The target was a minor tail protein, or possibly one domain of it, and the binder was an antibody Fv made of a heavy-chain and a light-chain variable domain. The site covered a helical face of the target and the strands beside it.

Target sequence: MSFEEVENARMIRTEHGHTPEPEFDQTWPDLVKLRWSAALIRDQTGLSVTVHEANYSIGGVQQTGCYSVHLRYGATSSASGPHSYDSAWTYLNGIRAGAQAVQNQ

Starting Fv: VH: EVQLVQSGAEVKKPGESLKISCKGSGYGSNYQVWGWVRQMPGKGLEWMGMIFTVNSETYYSEKFKVQVTISADKSISTAYLQWSSLKASDTAMYYCARDSFLLENVLAYWGQGTLVTVSS VL: DIVMTQTPLSLSVTPGQPASISCRSSQSLLEDKYVNYLHWYLQKPGQSPQLLIYEASKRVSGVPDRFSGSGSGTDFTLKISRVEAEDVGVYYCMQTLQVPYTFGQGTKVEIK

The predicted pose of the binder on its target:
């Protein structure tokens, strides 16, 4: 599924009055799944969290499936990575859990 | 399809107020950055500022900071650019632009532009 | 503020010939050695700007592969391998590393 197809599906659900609760789809590309999680964190916590590809080369061999997670604080940002898909997913869950713990104080 | 639809062209006199709008379609517009870009006649693009919809924080280029106000109404997926007192030098095309769910922090989608003409 | 400098400011190209546009930033746009916050736009006559290349080298879906972006840090290049009539317009580079975001001056591409 292309990124445009995922964006369109989210739009259609909103137009029909459905609560925009994420409908996670395991068949999405890994970057789409990570960005979906980041969008959920933004919605639930108000934190400005973004995910980017962080691919690189070692000795002419391309390292793919690598990601960075960025937090924005006004005009600045910080980054964590490179992450595998699983590491990025876990890191994002940690951000969400940490933000929710602060909100419950 | 993600679309940004801007309010229509405006013809104004110096000293008048104005508020122009940019309405986004779809879910993603409520969680994204909305930017405003000015293009004076025959000139290049100038970033004016943006609003983060998640927390309503606004950021301005220093040139525009006291000249305009950027705001948003999340309930109708609409961003606004407004002047309290227009000047002839405000004559320009004004574009809204936003990022997308998958192209974060990149102005990926642009409105059609709003032409503002300020003349005596 | 990060100053973005494009060269040339104007380019007149015979159809089918290559074109190359340079963008130089006053500060490195490479965050944490992975992401260059440098993007390329085309504004065709009478139209809104459209995104062509994001993060220095990544082509937006639907953009022809004759467009390519390269570079890192402070020096970036947009290349068009064979210019077509539909490629005329003004090309802008833009940085989104830090506020205020800034555009280059633009490069007008015309057909001879």
């Amino acid at each position: 599924m292309s990124f445009e197809e995922v964006e369109n599906a989210r739009m259609i659900r909103t137009e029909h009055g459905h609560t925009p609760e994420p409908e996670f789809d395991q068949t999405w590309p890994d970057l789409v799944k990570l960005r979906w999680s980041a969008a959920l964190i933004r919605d639930q916590t108000g934190l400005s969290v973004t995910v980017h590809e962080a691919n690189y080369s070692i000795g002419g061999v391309q390292q793919t499936g690598c990601y960075s997670v960025h937090l924005r604080y006004g005009a600045t940002s910080s980054a964590s990575g490179p992450h595998s898909y699983d590491s990025a997913w876990t890191y994002l869950n940690g951000i969400r859990a940490g933000a929710q713990a602060v909100q419950n104080q | 399809e993600v679309q940004l639809v801007q309010s229509g062209a405006e013809v104004k006199k110096p000293g008048e107020s104005l508020k122009i709008s940019c309405k986004g379609s779809g879910y993603g517009s409520n969680y994204q950055v909305w930017g405003w870009v000015r293009q004076m006649p025959g000139k290049g693009l100038e970033w004016m500022g943006m609003i983060f919809t998640v927390n309503s924080e606004t950021y301005y280029s220093e040139k525009f900071k006291v000249q305009v106000t950027i705001s948003a109404d999340k309930s109708i997926s609409t961003a606004y650019l407004q002047w309290s007192s227009l000047k002839a030098s405000d004559t320009a095309m004004y574009y809204c632009a936003r990022d997308s769910f998958l192209l974060e922090n990149v102005l990926a989608y642009w409105g059609q532009g709003t032409l503002v003409t300020v003349s005596s | 503020d990060i100053v973005m400098t494009q060269t040339p400011l104007s380019l007149s190209v015979t159809p089918g010939q290559p074109a190359s546009i340079s963008c130089r930033s006053s500060q490195s746009l490479l965050e944490d050695k992975y992401v260059n916050y440098l993007h390329w736009y085309l504004q065709k006559p009478g139209q809104s700007p459209q995104l062509l290349i994001y993060e220095a080298s990544k082509r937006v879906s639907g953009v022809p592969d004759r467009f390519s972006g390269s570079g890192s840090g402070t020096d970036f290049t947009l290349k068009i391998s064979r210019v077509e009539a539909e490629d005329v317009g003004v090309y802008y580079c833009m940085q989104t590393l830090q506020v205020p975001y800034t555009f280059g001056q633009g490069t007008k591409v015309e057909i001879k």

Residues are numbered sequentially along each chain, not by an antibody numbering scheme. All structures and outcomes here were computed from a model, so they are plausible but have not been measured.

In the starting design, the heavy chain lay mainly over the helices, with its third hypervariable loop (CDR-H3) against target Phe3, Glu7, Arg10, Arg35, Trp36 and Ala39. The light chain lay mainly over the strands, around target His52, His70 and Arg72. Each mutant was made from and compared with the reference, meaning the best design up to that point.

## Heavy-chain Val54Phe

Heavy-chain Val54Phe gave a better predicted binder, which became the reference. Valine at this CDR-H2 position had touched only target Gly46, in the loop following a helix. Phenylalanine kept that contact and also reached target Gln44 and Thr45 at the helix end. Glycine leaves the backbone exposed, and a broad, flat ring probably covered this surface more fully than a short, branched side chain could.

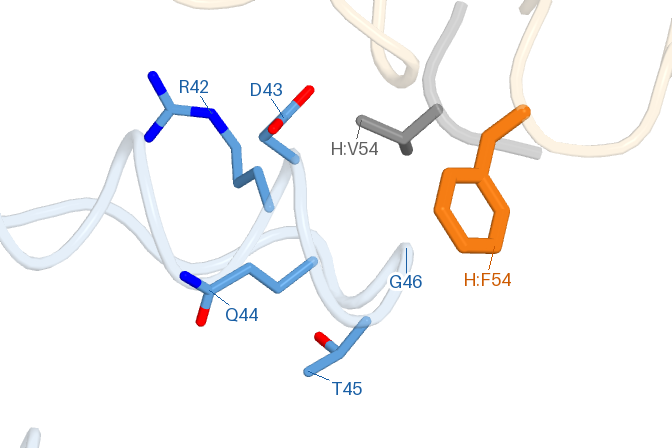
Heavy-chain Val54Phe, with the old side chain in gray, the new one in orange, and target residues including Gln44, Thr45 and Gly46 in blue. Here and below, any dashes link polar atoms that lie close in one sampled model; only those that persist from model to model count as bonds in the text.

## Heavy-chain Gly28Thr

With heavy-chain Gly28Thr, predicted binding was about the same, and the change was not kept. The CDR-H1 glycine had made no consistent contact, and threonine only grazed target Thr14. Elsewhere, light-chain Asp32 gained a hydrogen bond to target Ser77, but neither contact brought a clear benefit.

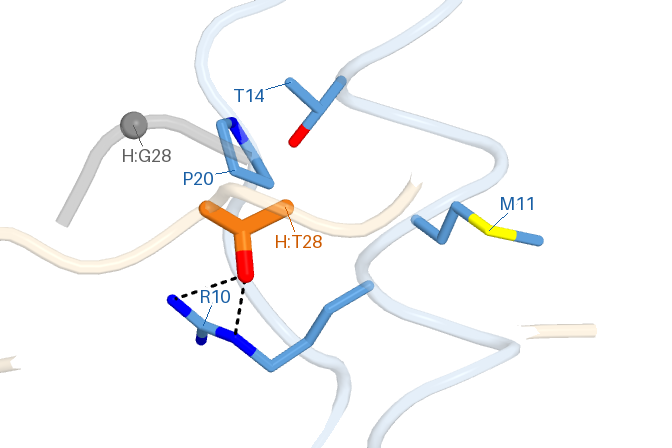
Heavy-chain Gly28Thr beside target Arg10, Met11, Thr14 and Pro20.

## Heavy-chain Phe101Val

The heavy-chain Phe101Val mutant was a far poorer predicted binder and was dropped. In the reference, this CDR-H3 phenylalanine rested against target Glu7, Arg10, Trp36, Ala39 and Leu40, while its backbone hydrogen-bonded to target Glu7 and Arg42. With valine, the Fv could not be placed reliably on the target, so there were no new contacts to interpret. The ring had bridged two helical segments, a span for which valine was probably too short.

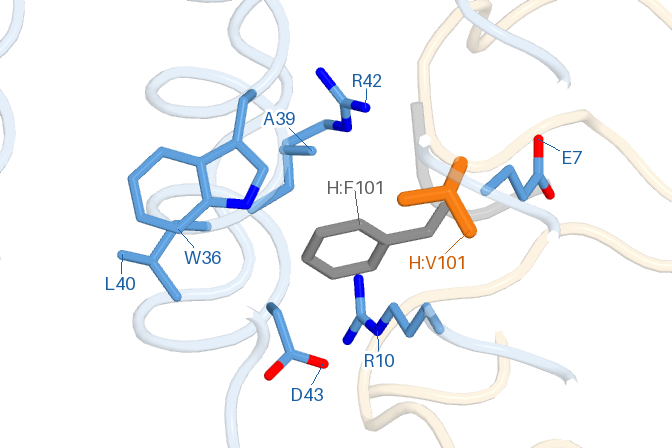
Heavy-chain Phe101Val among target Glu7, Arg10, Trp36, Ala39 and Leu40.

## Heavy-chain Glu104Trp

Heavy-chain Glu104Trp made the Fv a poorer predicted binder, so glutamate stayed. This CDR-H3 residue had lain against target Arg42 and Thr50 and formed a hydrogen bond with Ser48. Tryptophan touched all three, as well as target Arg72, but lacked the hydrogen bond. Heavy-chain Tyr31 bonded to target Ser48 instead, and heavy-chain Phe54 lost its contact with target Gln44. A patch with a serine and neighboring arginines likely suited an acidic side chain better than a bulky neutral one.

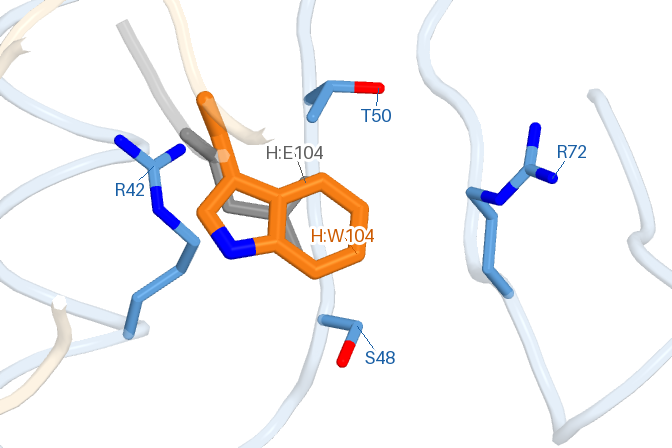
Heavy-chain Glu104Trp with target Arg42, Ser48, Thr50 and Arg72.

## Heavy-chain Phe101Leu

Heavy-chain Phe101Leu produced a poorer predicted binder and was not carried forward. Leucine preserved the backbone hydrogen bonds and the packing against target Glu7, Arg10 and Ala39, but did not reach Trp36 or Leu40. Heavy-chain Phe54 also lost touch with target Gln44. The penalty was smaller than with valine, suggesting that a longer aliphatic side chain could fill part of the ring's space.

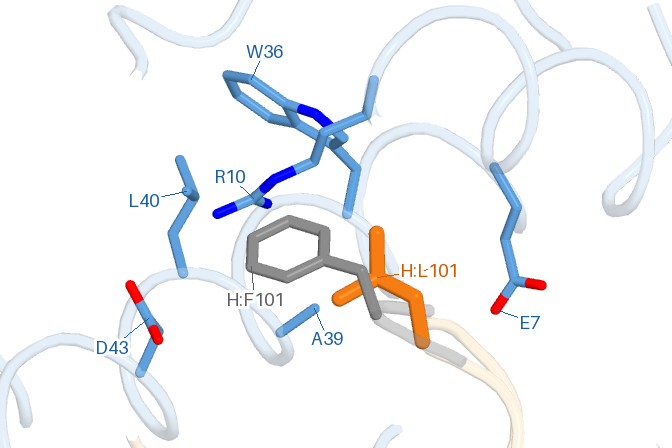
Heavy-chain Phe101Leu near target Glu7, Arg10, Trp36, Ala39 and Leu40.

## Light-chain Arg59Phe

The light-chain Arg59Phe mutant was a better predicted binder and became the reference, carrying heavy-chain Phe54 with it. Neither arginine nor phenylalanine at this CDR-L2 position was in steady contact with the target, so the contacts did not explain the gain. An indirect effect of loop shape or of removing a positive charge was possible.

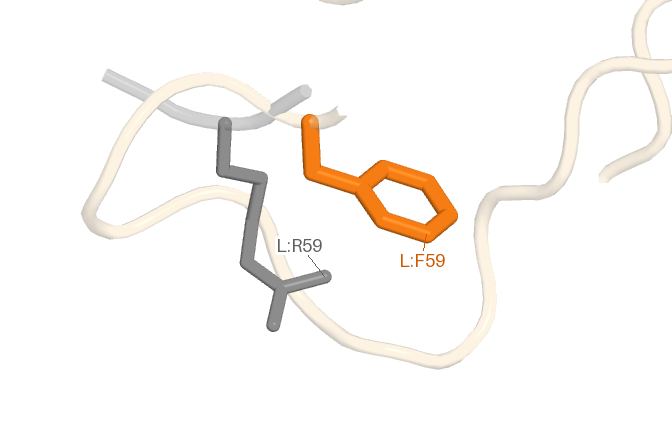
Light-chain Arg59Phe, with no target residue near enough to be drawn.

## Heavy-chain Phe101Ser

Heavy-chain Phe101Ser resulted in a far poorer predicted binder, and the reference stood. The backbone still hydrogen-bonded to target Glu7 and Arg42, but the packing against Arg10, Trp36, Ala39 and Leu40 was gone. Other contacts went too: heavy-chain Leu102 with target Trp36, light-chain Tyr54 with target Phe3, and the salt bridge from light-chain Glu55 to target Arg35. The backbone bonds apparently could not make up for a small polar side chain on this largely nonpolar surface.

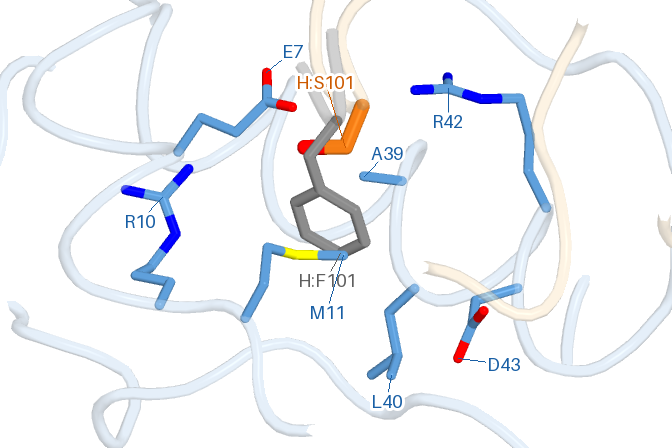
Heavy-chain Phe101Ser with target Glu7, Arg10, Ala39, Leu40 and Arg42.

## Heavy-chain Phe101Val with light-chain Phe59

Heavy-chain Phe101Val, now made in the reference containing light-chain Phe59, again gave a far poorer predicted binder and was discarded. This time the complex could be modelled. Valine retained the backbone hydrogen bonds but packed only against target Glu7, losing the ring's contacts with Arg10, Trp36, Ala39 and Leu40.

Salt bridges were lost between light-chain Glu55 and target Arg35 and between light-chain Lys58 and target Glu53, and that lysine came close to the like charge of target Arg35. Heavy-chain Glu104 gained packing against target Ser48. As with serine, a small residue here seemed to unsettle the light chain's fit as well.

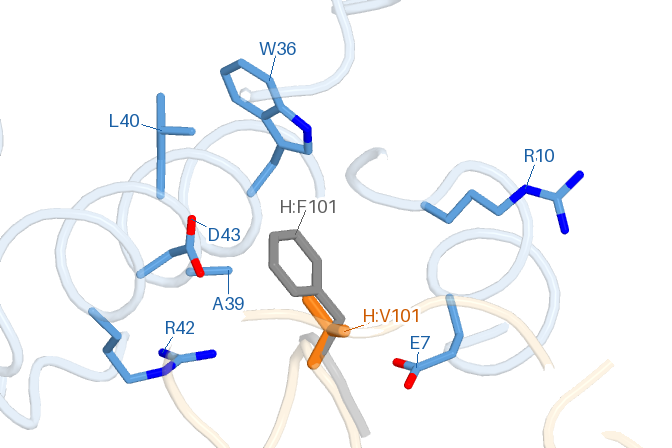
Heavy-chain Phe101Val beside target Glu7, Arg10, Trp36, Ala39, Leu40 and Arg42.

## Light-chain Leu97Asp

Light-chain Leu97Asp left predicted binding essentially unchanged, and leucine was retained. The CDR-L3 leucine had hydrogen-bonded to target Arg72 through its backbone, whereas aspartate made only marginal contact with that residue. An acid near an arginine might have formed a salt bridge, but that takes suitable geometry as well as opposite charges, and none appeared.

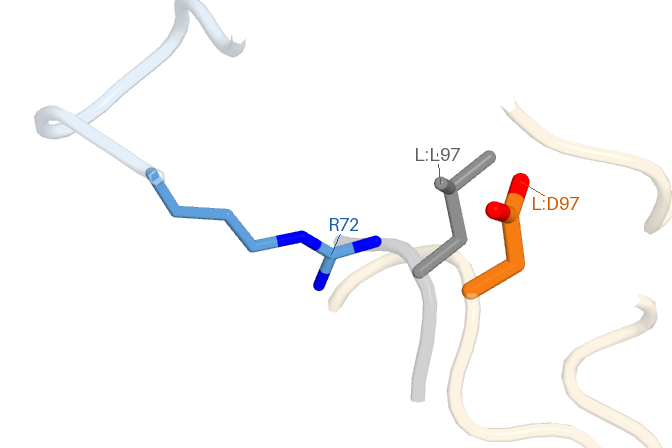
Light-chain Leu97Asp next to target Arg72.

## Heavy-chain Tyr109Arg

With heavy-chain Tyr109Arg, the Fv was a poorer predicted binder, and the change was set aside. Tyrosine at the end of CDR-H3 had leaned on target Glu7, while arginine lay against Met11. Heavy-chain Ser100 and Leu102 picked up contacts with target Glu7, but heavy-chain Arg98 lost its salt bridge to it, and heavy-chain Asn30 lost its hydrogen bond and packing with target Asp43. The added positive charge formed no salt bridge of its own and may have disturbed the existing one.

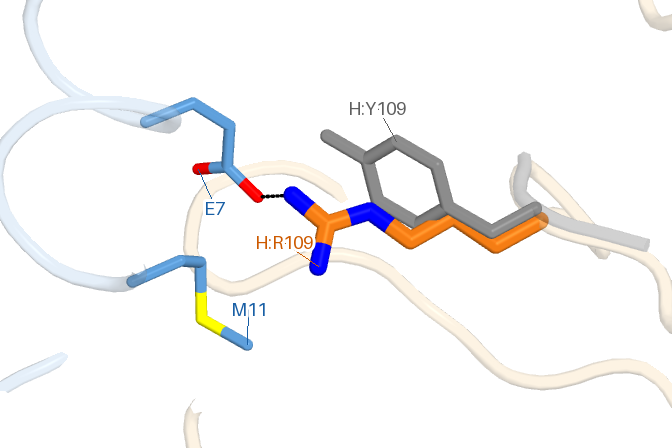
Heavy-chain Tyr109Arg with target Glu7 and Met11.

## Heavy-chain Phe54Gly

The heavy-chain Phe54Gly mutant was a poorer predicted binder, so phenylalanine remained. Glycine kept none of the ring's contacts with target Gln44, Thr45 and Gly46. Target Glu7 lost its contacts with heavy-chain Arg98 and Tyr109 and gained others with heavy-chain Ser100 and Leu102, while light-chain Glu31 gained a salt bridge to target Arg72. Phenylalanine had now outperformed both valine and glycine, supporting the idea that covering the helix end mattered.

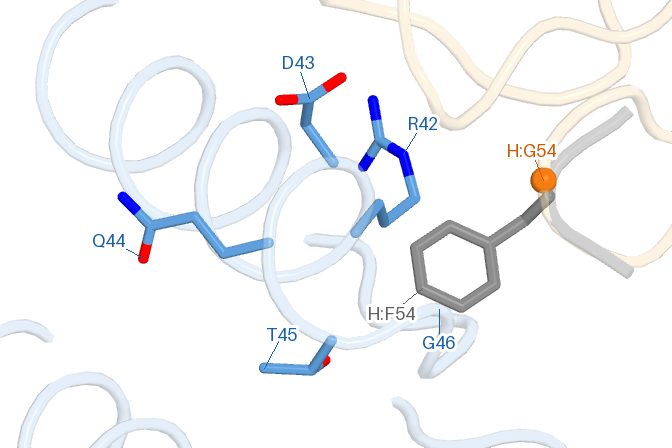
Heavy-chain Phe54Gly near target Gln44, Thr45 and Gly46.

## Heavy-chain Arg98Tyr

Heavy-chain Arg98Tyr yielded a far poorer predicted binder and was not kept. Arginine at the base of CDR-H3 had formed a salt bridge with target Glu7, which neutral tyrosine could not reproduce. No trustworthy arrangement of the mutant complex emerged. Loss of the charge pair was a likely contributor, although an arginine in this position can also support the shape of the loop.

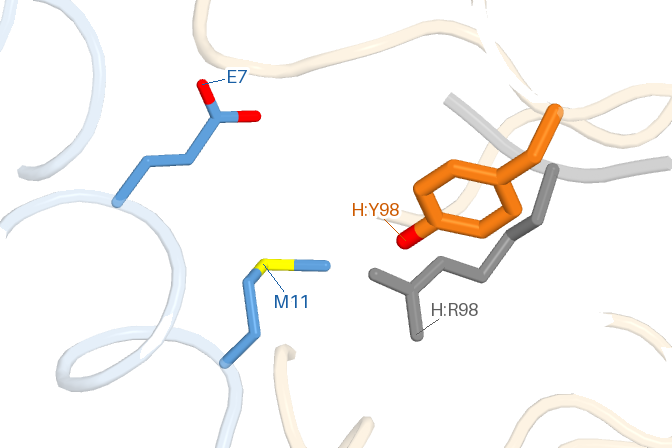
Heavy-chain Arg98Tyr beside target Glu7 and Met11.

## Light-chain Tyr37Trp

Light-chain Tyr37Trp made the Fv a better predicted binder and was carried into the reference. The CDR-L1 tyrosine had only brushed target His52, His70 and Arg72, whereas tryptophan settled against His52 and Arg72. Its larger ring system probably offered more surface to the flat histidine and arginine groups on these strands.

Elsewhere, heavy-chain Tyr27 gained packing on target Glu7, and heavy-chain Asn105 on target Arg72. Heavy-chain Glu104 exchanged its contact with target Thr50 for a salt bridge to Arg42, and light-chain Leu97 lost its backbone bond to target Arg72. These shifts may also have affected the result.

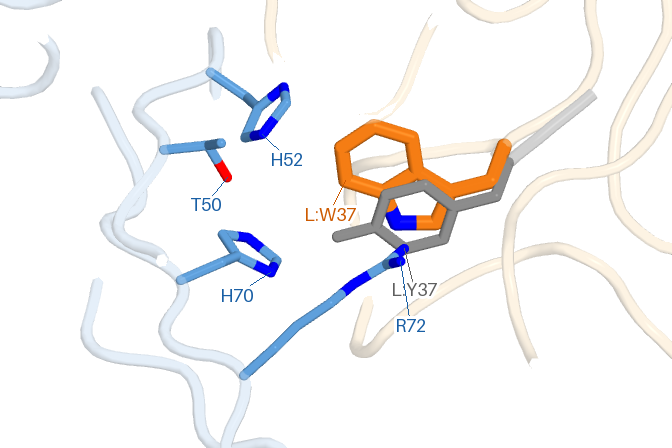
Light-chain Tyr37Trp with target Thr50, His52, His70 and Arg72.

## Light-chain Glu55Ser

Light-chain Glu55Ser gave a poorer predicted binder, leaving the reference as it was. The CDR-L2 glutamate had linked the helical and strand parts of the site, through a salt bridge to target Arg35 and a hydrogen bond to His52. Serine made neither, presumably because it was short and uncharged. Light-chain Tyr54 and Leu97 gained hydrogen bonds to target Arg35 and Arg72 respectively, but some heavy-chain packing on target Phe3 and Glu7 was lost.

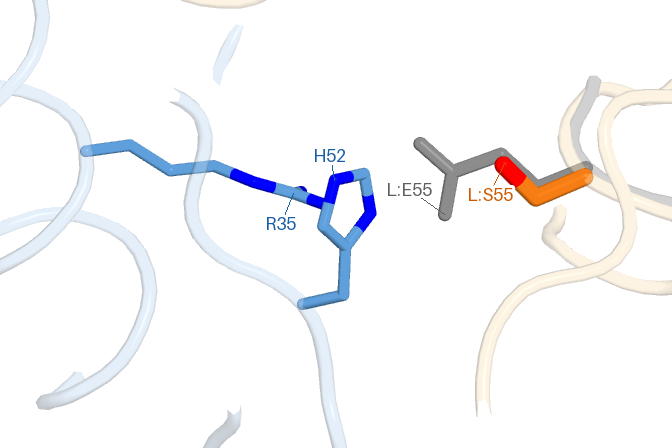
Light-chain Glu55Ser near target Arg35 and His52.

## Heavy-chain Gly28Ser

The heavy-chain Gly28Ser mutant was a comparable predicted binder, and glycine was kept. Both residues merely skimmed target Arg10, Thr14 and Pro20. Target Glu7 gained a backbone hydrogen bond from heavy-chain Leu102, but lost packing with heavy-chain Val2 and Tyr27 and its salt bridge with heavy-chain Arg98. That the bridge could go without a clear penalty suggested it was not the whole explanation for the Arg98Tyr result.

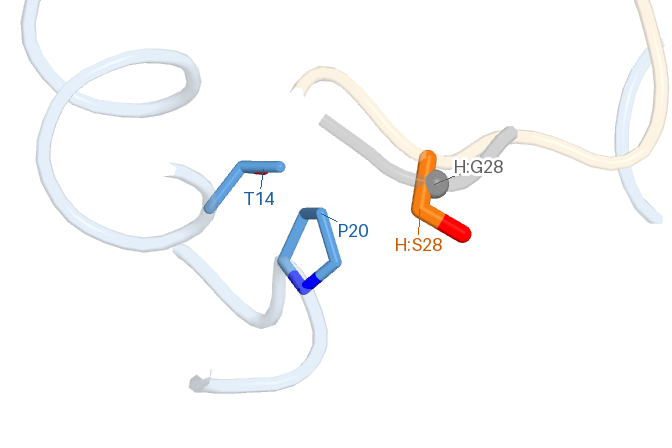
Heavy-chain Gly28Ser beside target Thr14 and Pro20.

## The final design

The best design combined heavy-chain Val54Phe with light-chain Arg59Phe and Tyr37Trp. It was a far better predicted binder than the starting Fv, and its interface was modelled with moderate confidence.

Final Fv: VH: EVQLVQSGAEVKKPGESLKISCKGSGYGSNYQVWGWVRQMPGKGLEWMGMIFTFNSETYYSEKFKVQVTISADKSISTAYLQWSSLKASDTAMYYCARDSFLLENVLAYWGQGTLVTVSS VL: DIVMTQTPLSLSVTPGQPASISCRSSQSLLEDKYVNWLHWYLQKPGQSPQLLIYEASKFVSGVPDRFSGSGSGTDFTLKISRVEAEDVGVYYCMQTLQVPYTFGQGTKVEIK

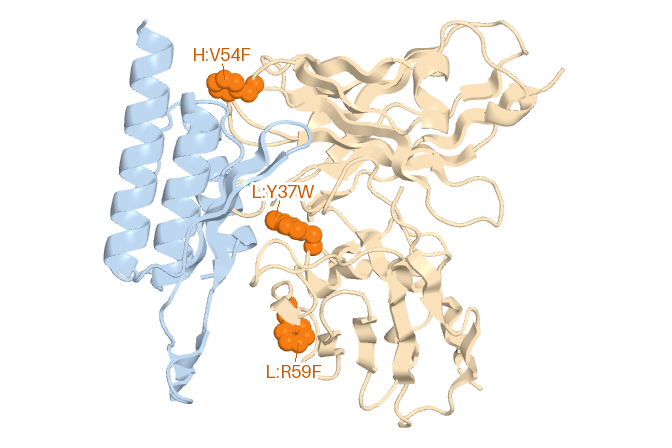
The whole final complex, with the target in pale blue, the Fv in pale orange, and side chains that differ from the start as orange spheres.

## What the predictions favored

On the helical face, the predictions favored a large aromatic side chain at heavy-chain 101, where phenylalanine reached from target Arg10 to Trp36 and Ala39. Leucine was poorer there, and valine and serine far poorer. Large rings were also preferred at heavy-chain 54, with phenylalanine over target Gln44 to Gly46, and at light-chain 37, with tryptophan against target His52 and Arg72. Phenylalanine was favored over arginine at light-chain 59, for reasons the contacts did not reveal.

Around these rings, the predictions favored charges complementary to the target: heavy-chain Arg98 facing target Glu7, heavy-chain Glu104 by target Arg42 and Ser48, and light-chain Glu55 between target Arg35 and His52. The changes tried at heavy-chain 28 and light-chain 97 made little difference. The changes to avoid were shrinking the rings at the interface, replacing those charged residues with neutral ones, and putting arginine in place of heavy-chain Tyr109.